The target was a rhodanese-related sulfurtransferase from Alphaproteobacteria, possibly a single domain of the full protein. Its site spanned several strands, a short helix and the neighbouring loops, mixing exposed hydrophobic side chains with charged ones.

Target sequence: MDNNDLDWLANWYVRECNNDWEHSYGIKIDTLDNPGWTIEIDLRETSLEGRPFEAKHGEPARDLDEWRELGSWWAAKADGVRFKAACGPTDLSSVIGVFRQWVESQKT

The binder was a nanobody of 116 residues, starting from: QLQLVESGGGLVQAGGSMRLSCAASGSISKSFMGWHRQAPGKQRELVAAIVEEVPLYDDSVKGRFTISRDNTKNTVYLQMNSLKVEDTAVYYCARRNFHPRDYDYWGQGTQVTVSS

Predicted structure:
């Protein structure tokens, strides 16, 4: 597995810069009080605007005690104008990877 | 100390709809909030959760249930449509914590009964 998802995201960001998107919109990464991370990527004016994304989540979705013991979870969605994901404290690379896989699946 | 109070449960016929509410005594805007249910003789299971604006659903309710949140009212909702007898359970609202030594916060539960 390539551990360069962050490098990939940075390169994607550079490729999507158009002298407007990066001034008005962009990418936000923030923390949660549970703890964890969120990532929000504005898709407007990018190659991903309006592209379909089936909302999905990582395991384990059903086992409450397993989530606590594993400390790992994520969920992601997109509505055509914004990609949003949330995850556990060690899962930021995983949600970046979900975005990367989606972007790469849209090459047409 | 965060307090969670569920409301909206009751008796409904199969195929019907019901909306549950969970009022929190403090901010939940950055919290993992979940609806869980427990049927007689079964383990409590996650039904739906929401973190910020990102929902997740158990496969058994996907397409039928919708979780949402109003941060100005510190309230989480569960809209339940196309209800089935197997949805009968006590539904609990929870704020989940993923630190090994932290507490989850749970409401008292509200009974949902779906009759055929």
């Amino acid at each position: 597995m390539d551990n360069n998802d962050l490098d990939w995201l940075a390169n994607w960001y550079v490729r999507e810069c158009n002298n407007d998107w990066e001034h008005s919109y962009g990418i936000k990464i923030d923390t949660l009080d549970n703890p964890g991370w969120t990532i929000e990527i504005d898709l407007r004016e990018t190659s991903l605007e309006g592209r379909p994304f089936e909302a999905k989540h990582g395991e384990p979705a059903r086992d409450l005690d397993e989530w606590r013991e594993l400390g790992s979870w994520w969920a992601a969605k997109a509505d055509g104008v914004r990609f949003k994901a949330a995850c556990g404290p060690t899962d930021l690379s995983s949600v970046i990877g979900v975005f990367r896989q989606w972007v790469e699946s849209q090459k047409t | 100390q965060l307090q969670l109070v569920e409301s909206g449960g009751g008796l409904v016929q199969a195929g019907g709809s019901m909306r549950l509410s969970c009022a929190a005594s403090g901010s939940i805007s950055k919290s993992f909030m979940g609806w869980h249910r427990q049927a007689p003789g079964k383990q409590r299971e996650l039904v739906a959760a929401i973190v910020e604006e990102v929902p997740l659903y158990d496969d058994s309710v996907k397409g039928r249930f919708t979780i949402s949140r109003d941060n100005t009212k510190n309230t989480v909702y569960l809209q339940m449509n196309s209800l089935k007898v197997e949805d009968t359970a006590v539904y609990y609202c929870a704020r989940r914590n993923f630190h090994p030594r932290d507490y989850d916060y749970w409401g008292q539960g509200t009974q949902v009964t779906v009759s055929s």

All structures and binding outcomes here were predictions, with no laboratory measurement behind them. Residues are numbered sequentially along each chain, not by an antibody scheme, and every change was made in the binder.

At the start, CDR1 and CDR3 met the target loop from Asp33 to Pro35 and rested against target Trp67 and Trp73. CDR2 lay across the strands, while CDR3 and the framework reached the helix. Each round altered the template, meaning the best design so far, which was initially this starting nanobody.

Round 1 changed valine 51 to isoleucine and aspartate 104 to glutamine. The valine had nestled among target Leu32, Trp73 and Ala86, and the aspartate had formed a salt bridge with target Arg68. Predicted affinity fell sharply, and both changes were dropped. No reliable complex emerged, so the lost charge pair and crowding by isoleucine were only possible explanations.

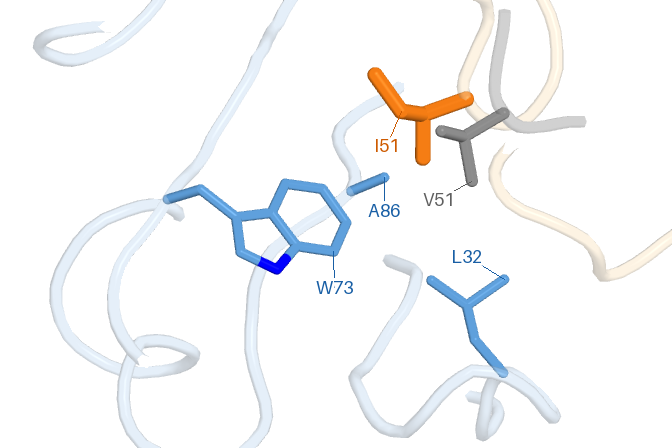
Valine 51 to isoleucine beside target Leu32, Trp73 and Ala86, with the old side chain gray, the new one orange and target residues blue. Each close-up shows one of several predicted models, with close polar atoms joined by dashes; the text follows the consensus of the predictions, so the two can differ.

Round 2 changed leucine 56 to asparagine and arginine 95 to tryptophan. Leu56 had touched target His57, and Arg95 had paired with target Asp33. Predicted affinity held about level, and the template stayed. The asparagine still met His57, while the tryptophan lay against target Asp33 and Asn34, perhaps making up in packing what it lost in charge.

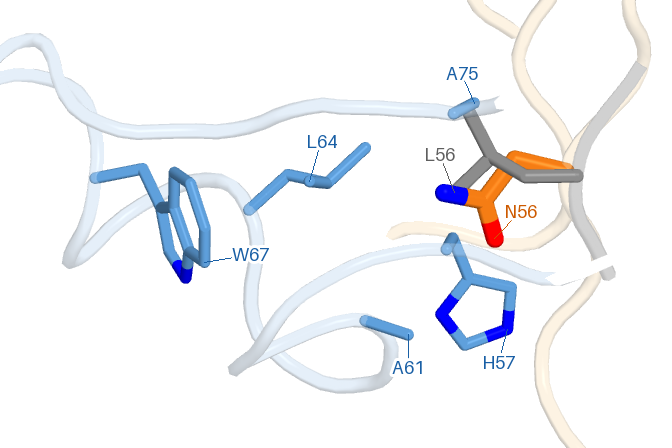
Leucine 56 to asparagine, near target His57, Leu64 and Trp67.

In round 3, the changes were asparagine 97 to serine and aspartate 104 to tyrosine. The asparagine had only grazed target Asn34 and Arg68, whereas the aspartate had bridged to that arginine. The variant was predicted to bind worse and was set aside. Its placement was uncertain, but as in round 1, removing the negative charge was a plausible cause.

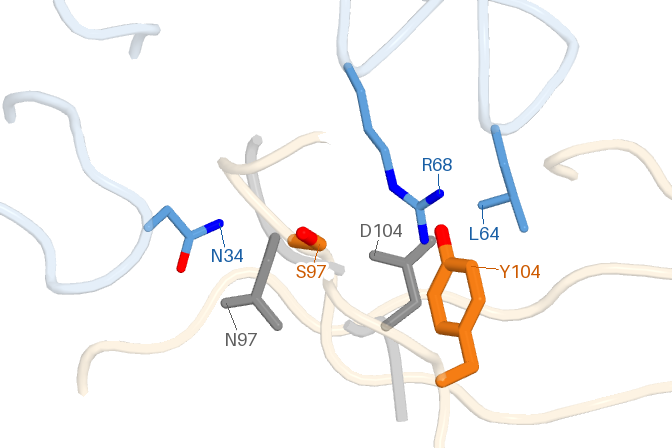
Asparagine 97 to serine and aspartate 104 to tyrosine, with target Asn34, Leu64 and Arg68.

Round 4 combined lysine 30 to serine with aspartate 104 to tyrosine, again replacing the partner of target Arg68. The lysine had made a salt bridge with target Asp30 and a backbone hydrogen bond with target Asp33. Predicted affinity fell steeply, leaving the template unchanged. There was no trustworthy pose, though the larger fall than in round 3 suggested an added cost from losing the lysine.

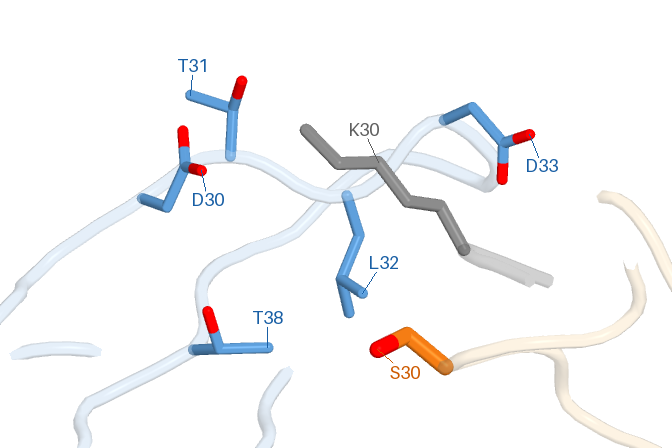
Lysine 30 to serine, near target Asp30, Thr31 and Asp33.

Round 5 changed phenylalanine 32 to alanine and arginine 96 to asparagine. Both had hydrogen-bonded through their backbones to target Asn34; the ring also lay against target Trp67 and Trp73, and the arginine bonded to the backbone of target Leu64. The pair was predicted to bind worse and was discarded. The binder could not be placed with confidence, and shortening either side chain might have removed support.

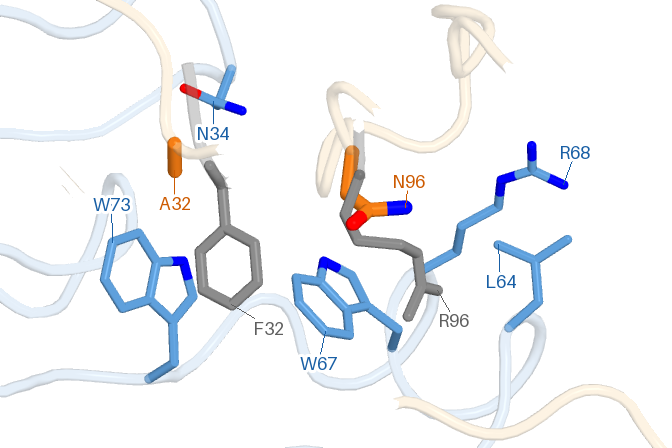
Phenylalanine 32 to alanine and arginine 96 to asparagine, with target Asn34, Leu64, Trp67 and Trp73.

Round 6 changed valine 51 to tyrosine, where the binder met target Leu32, Trp73 and Ala86, and aspartate 58 to tyrosine, where it paired with target Arg62. Predicted affinity barely moved, and neither was kept. Tyr51 reached target Thr38 in place of Trp73, and Tyr58 leaned on Arg62. Position 51 apparently had room, making crowding a less likely explanation for round 1.

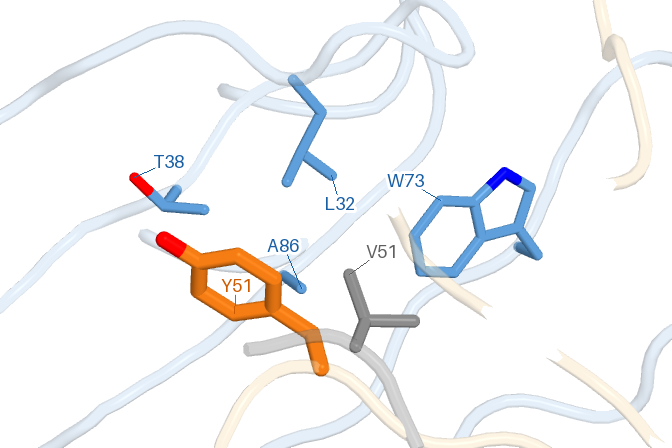
Valine 51 to tyrosine, among target Leu32, Thr38, Trp73 and Ala86.

Round 7 changed serine 31 to tyrosine and histidine 99 to valine. The serine had hydrogen-bonded to target Asp33, and the histidine had rested on target Pro35. Binding was predicted to be much the same, so the template stood. Tyr31 covered target Asp33 and Asn34, Val99 scarcely reached the loop, and binder Arg95 lost its salt bridge. The new packing may have offset those losses.

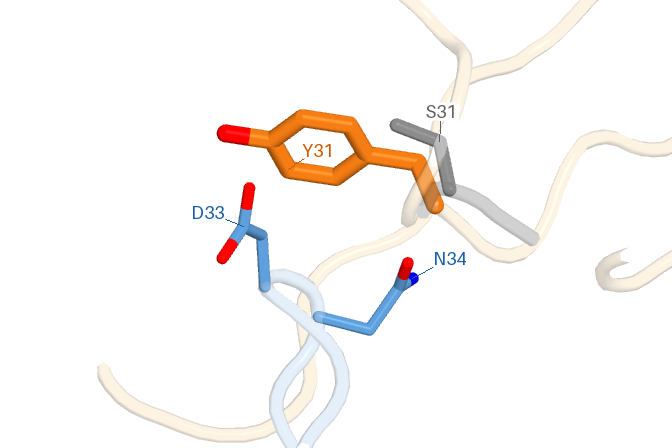
Serine 31 to tyrosine, beside target Asp33 and Asn34.

In round 8, phenylalanine 32 to valine accompanied phenylalanine 98 to leucine. Both rings had pressed against target Trp67 and Trp73. Predicted affinity was essentially unchanged, and the template remained. Both positions kept their backbone bonds to target Asn34, Leu98 still touched Trp73, and binder Arg96 gained a salt bridge with target Asp65. Smaller branched hydrophobic side chains seemed adequate in this combination.

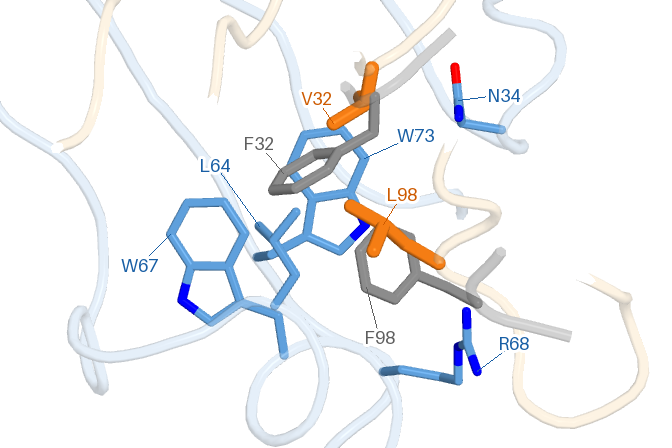
Phenylalanine 32 to valine and phenylalanine 98 to leucine, with target Asn34, Trp67 and Trp73.

Round 9 changed phenylalanine 32 to tryptophan and arginine 96 to lysine, replacing the ring against target Trp67 and Trp73 and the hydrogen-bond donor to target Leu64. Predicted affinity fell, and the changes were dropped. No dependable structure showed why. Tryptophan may have been too bulky, or lysine may have lacked the hydrogen-bonding reach of arginine despite sharing its charge.

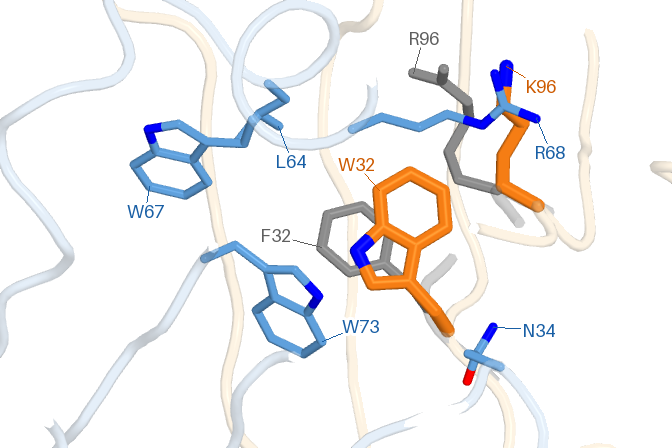
Phenylalanine 32 to tryptophan and arginine 96 to lysine, with target Leu64, Trp67 and Trp73.

Round 10 changed glutamate 52 to proline and aspartate 58 to asparagine. The glutamate had lain against target Leu32 and Thr38, and the aspartate had paired with target Arg62. The variant was predicted to bind about as well and was not adopted. Proline kept the same neighbours, while Asn58 made no lasting contact. As in round 6, that salt bridge appeared dispensable.

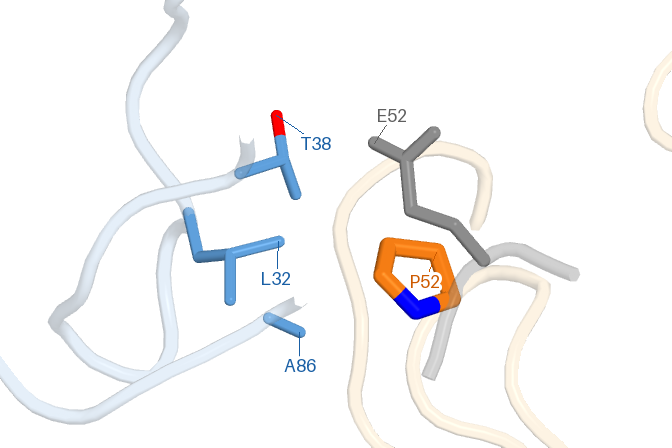
Glutamate 52 to proline, near target Leu32, Thr38 and Ala86.

Round 11 changed asparagine 97 to phenylalanine and aspartate 102 to tyrosine, both in CDR3. Asn97 had only brushed the target, and Asp102 had bonded through its backbone to target Arg68. Predicted affinity rose sharply, and this became the template. Phe97 settled against target Asp33 and Asn34, Tyr102 against target Asn34 and Pro35, and both backbones bonded to Arg68. Binder Phe32 and Leu46 also reached target Leu64, and binder Arg96 paired with target Asp65. The rings probably covered an underused loop surface, though their separate contributions were unknown.

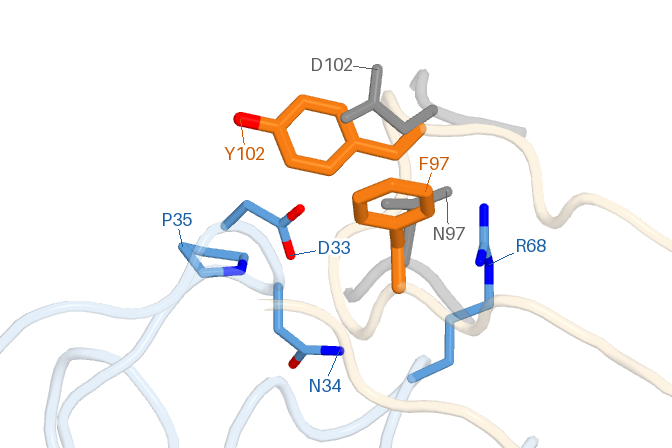
Asparagine 97 to phenylalanine and aspartate 102 to tyrosine, with target Asp33, Asn34, Pro35 and Arg68.

Round 12 changed arginine 96 to isoleucine and histidine 99 to aspartate. In the new template, the arginine had bridged to target Asp65, and the histidine had contacted target Pro35 and Arg68. The variant was predicted to bind far worse and was rejected. Ile96 touched target Leu64 but could not form the bridge, Asp99 hardly met the target, and binder Tyr102 lost its hold on Pro35 and Arg68. Making CDR3 more negative near acidic target residues probably unsettled it.

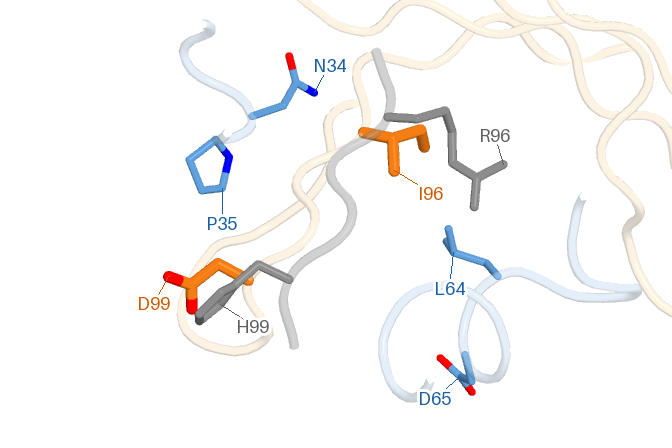
Arginine 96 to isoleucine and histidine 99 to aspartate, with target Asn34, Pro35, Leu64 and Asp65.

In round 13, the changes were valine 54 to tyrosine and phenylalanine 97 to aspartate. The valine had sat on target Ala75, Ala76 and Lys84, and the phenylalanine on target Asp33 and Asn34. Predicted affinity fell a long way, and the template stayed. Tyr54 met only Ala75, Asp97 no longer touched Asp33, and binder Arg96 came close to the like-charged target Arg68. A poor fit on the strands and charge repulsion could both have contributed.

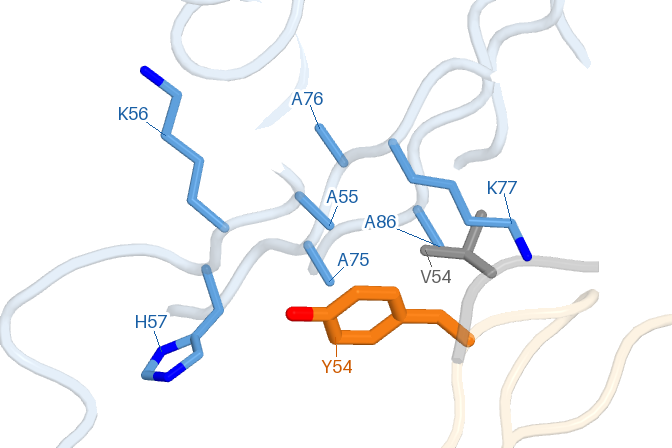
Valine 54 to tyrosine, near target His57, Ala75, Ala76 and Lys77.

Round 14 changed glutamate 52 to phenylalanine and valine 54 to isoleucine. The glutamate had touched target Thr38, and the valine target Ala75, Ala76 and Lys84. This design was predicted to bind better, and both changes entered the template. Phe52 spread across target Thr38, Glu40 and Lys84, while Ile54 added target Lys77 and Ala85 to the valine's contacts. Together they seemed to cover the strands more fully, plausibly using the hydrocarbon portions of the charged side chains there.

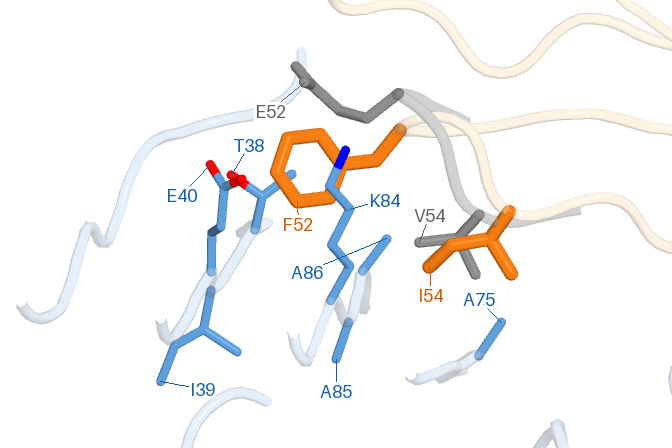
Glutamate 52 to phenylalanine and valine 54 to isoleucine, with target Thr38, Glu40, Ala75, Lys84 and Ala85.

Round 15 changed phenylalanine 32 to tyrosine and leucine 56 to phenylalanine. Phe32 had sat among target Asn34, Leu64, Trp67 and Trp73, and Leu56 against target His57 and Trp67. A large fall in predicted affinity ruled the pair out. Tyr32 lost both tryptophans, although Phe56 kept its contacts and added target Ala75. The hydroxyl may have suited that hydrophobic patch poorly, or the added bulk at either position may have displaced the binder.

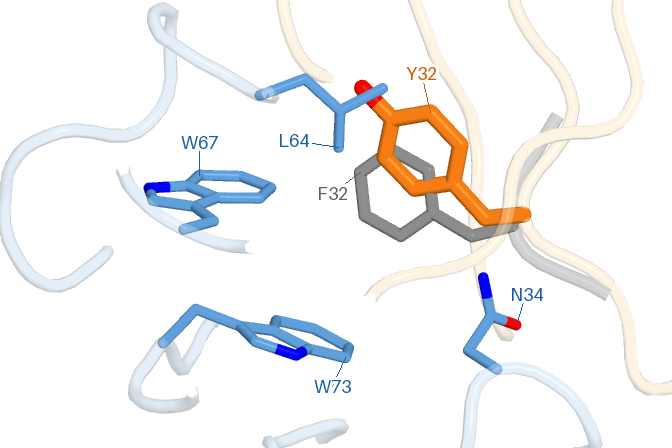
Phenylalanine 32 to tyrosine, among target Asn34, Leu64, Trp67 and Trp73.

Round 16 changed phenylalanine 97 to methionine and aspartate 104 to lysine. The ring had covered target Asp33 and Asn34, and the aspartate had still paired with target Arg68. The result was predicted to bind much worse and was not carried forward. Met97 only skimmed the surface, and Lys104 found no stable partner. Reversing the charge beside Arg68 was a likely cost, possibly compounded by losing the ring.

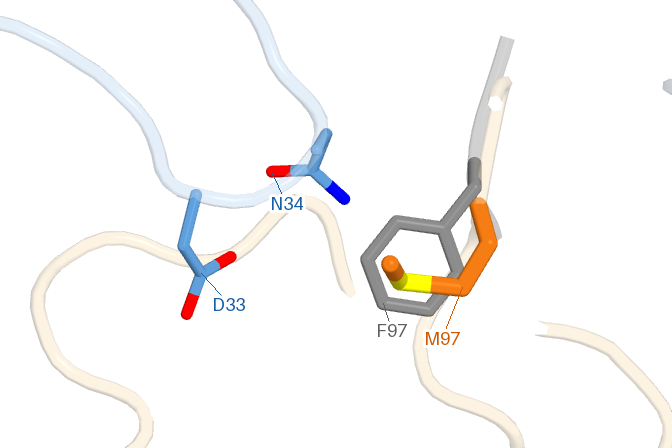
Phenylalanine 97 to methionine, beside target Asp33 and Asn34.

Round 17 changed phenylalanine 52 to arginine and arginine 96 to glutamine. The former had spanned target Thr38, Glu40 and Lys84, and the latter had engaged target Leu64 and Asp65. Predicted affinity fell heavily, so the template was retained. Arg52 kept Thr38 and gained a salt bridge with target Asp30, while Gln96 made just a backbone bond to target Asn34. The new charge pair apparently could not repay the lost packing and the lost bridge to Asp65.

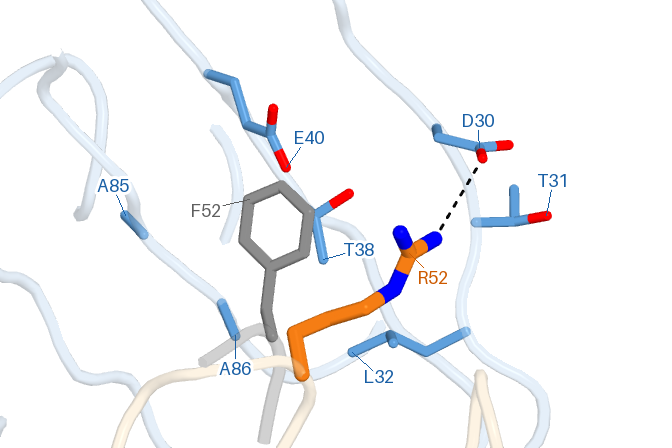
Phenylalanine 52 to arginine, near target Asp30, Thr38 and Glu40.

Round 18 changed serine 31 to lysine and phenylalanine 98 to leucine. The serine had hydrogen-bonded to target Asp33; the phenylalanine had touched target Leu64, Trp67, Arg68 and Trp73 and shared a backbone bond with target Asn34. Predicted affinity rose, and both were kept. Lys31 formed a salt bridge with Asp33, and Leu98 stayed against Trp67, Arg68 and Trp73, although binder Lys30 lost its bonds to the target. The new charge pair was a plausible source of the gain, but neither change was tested alone.

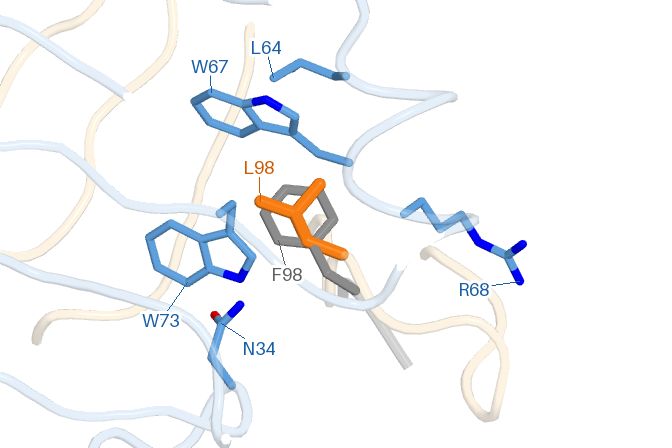
Phenylalanine 98 to leucine, with target Asn34, Leu64, Trp67, Arg68 and Trp73.

That design was the best overall and was predicted to bind far better than the start. It carried Lys31, Phe52, Ile54, Phe97, Leu98 and Tyr102, and its interface was modelled with confidence.

Final sequence: QLQLVESGGGLVQAGGSMRLSCAASGSISKKFMGWHRQAPGKQRELVAAIVFEIPLYDDSVKGRFTISRDNTKNTVYLQMNSLKVEDTAVYYCARRFLHPRYYDYWGQGTQVTVSS

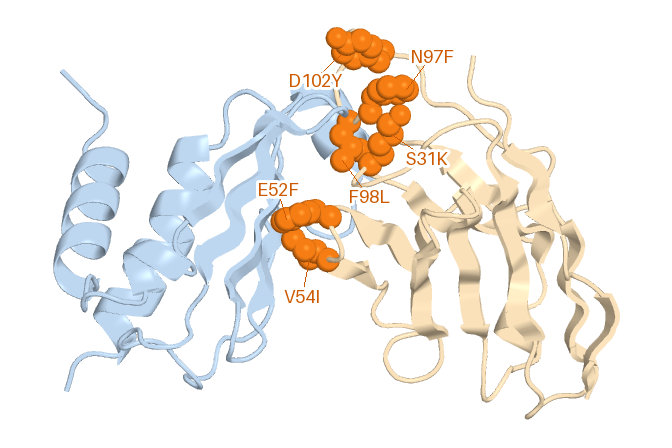
The whole final complex, with the target pale blue, the binder pale orange and side chains that differ from the start as orange spheres.

Because changes came in pairs, preferences at single positions remained inferences. Around the target loop from Asp33 to Pro35, the predictions favored aromatic rings at binder positions 97 and 102 and a lysine at 31. On the strands, they favored phenylalanine at binder position 52 and a branched aliphatic side chain at 54. Target Trp67 and Trp73 suited hydrophobic partners no larger than phenylalanine at binder positions 32 and 98. At the helix, the predictions favored keeping binder Arg96 opposite target Asp65 and binder Asp104 opposite target Arg68, since predicted affinity fell in every round that replaced either.

Binder positions 58 and 95 appeared more forgiving. Besides losing Arg96 or Asp104, the binder changes the predictions argued against included alanine, tyrosine or tryptophan at 32, arginine at 52, tyrosine at 54, aspartate at 99, and giving up the ring at 97.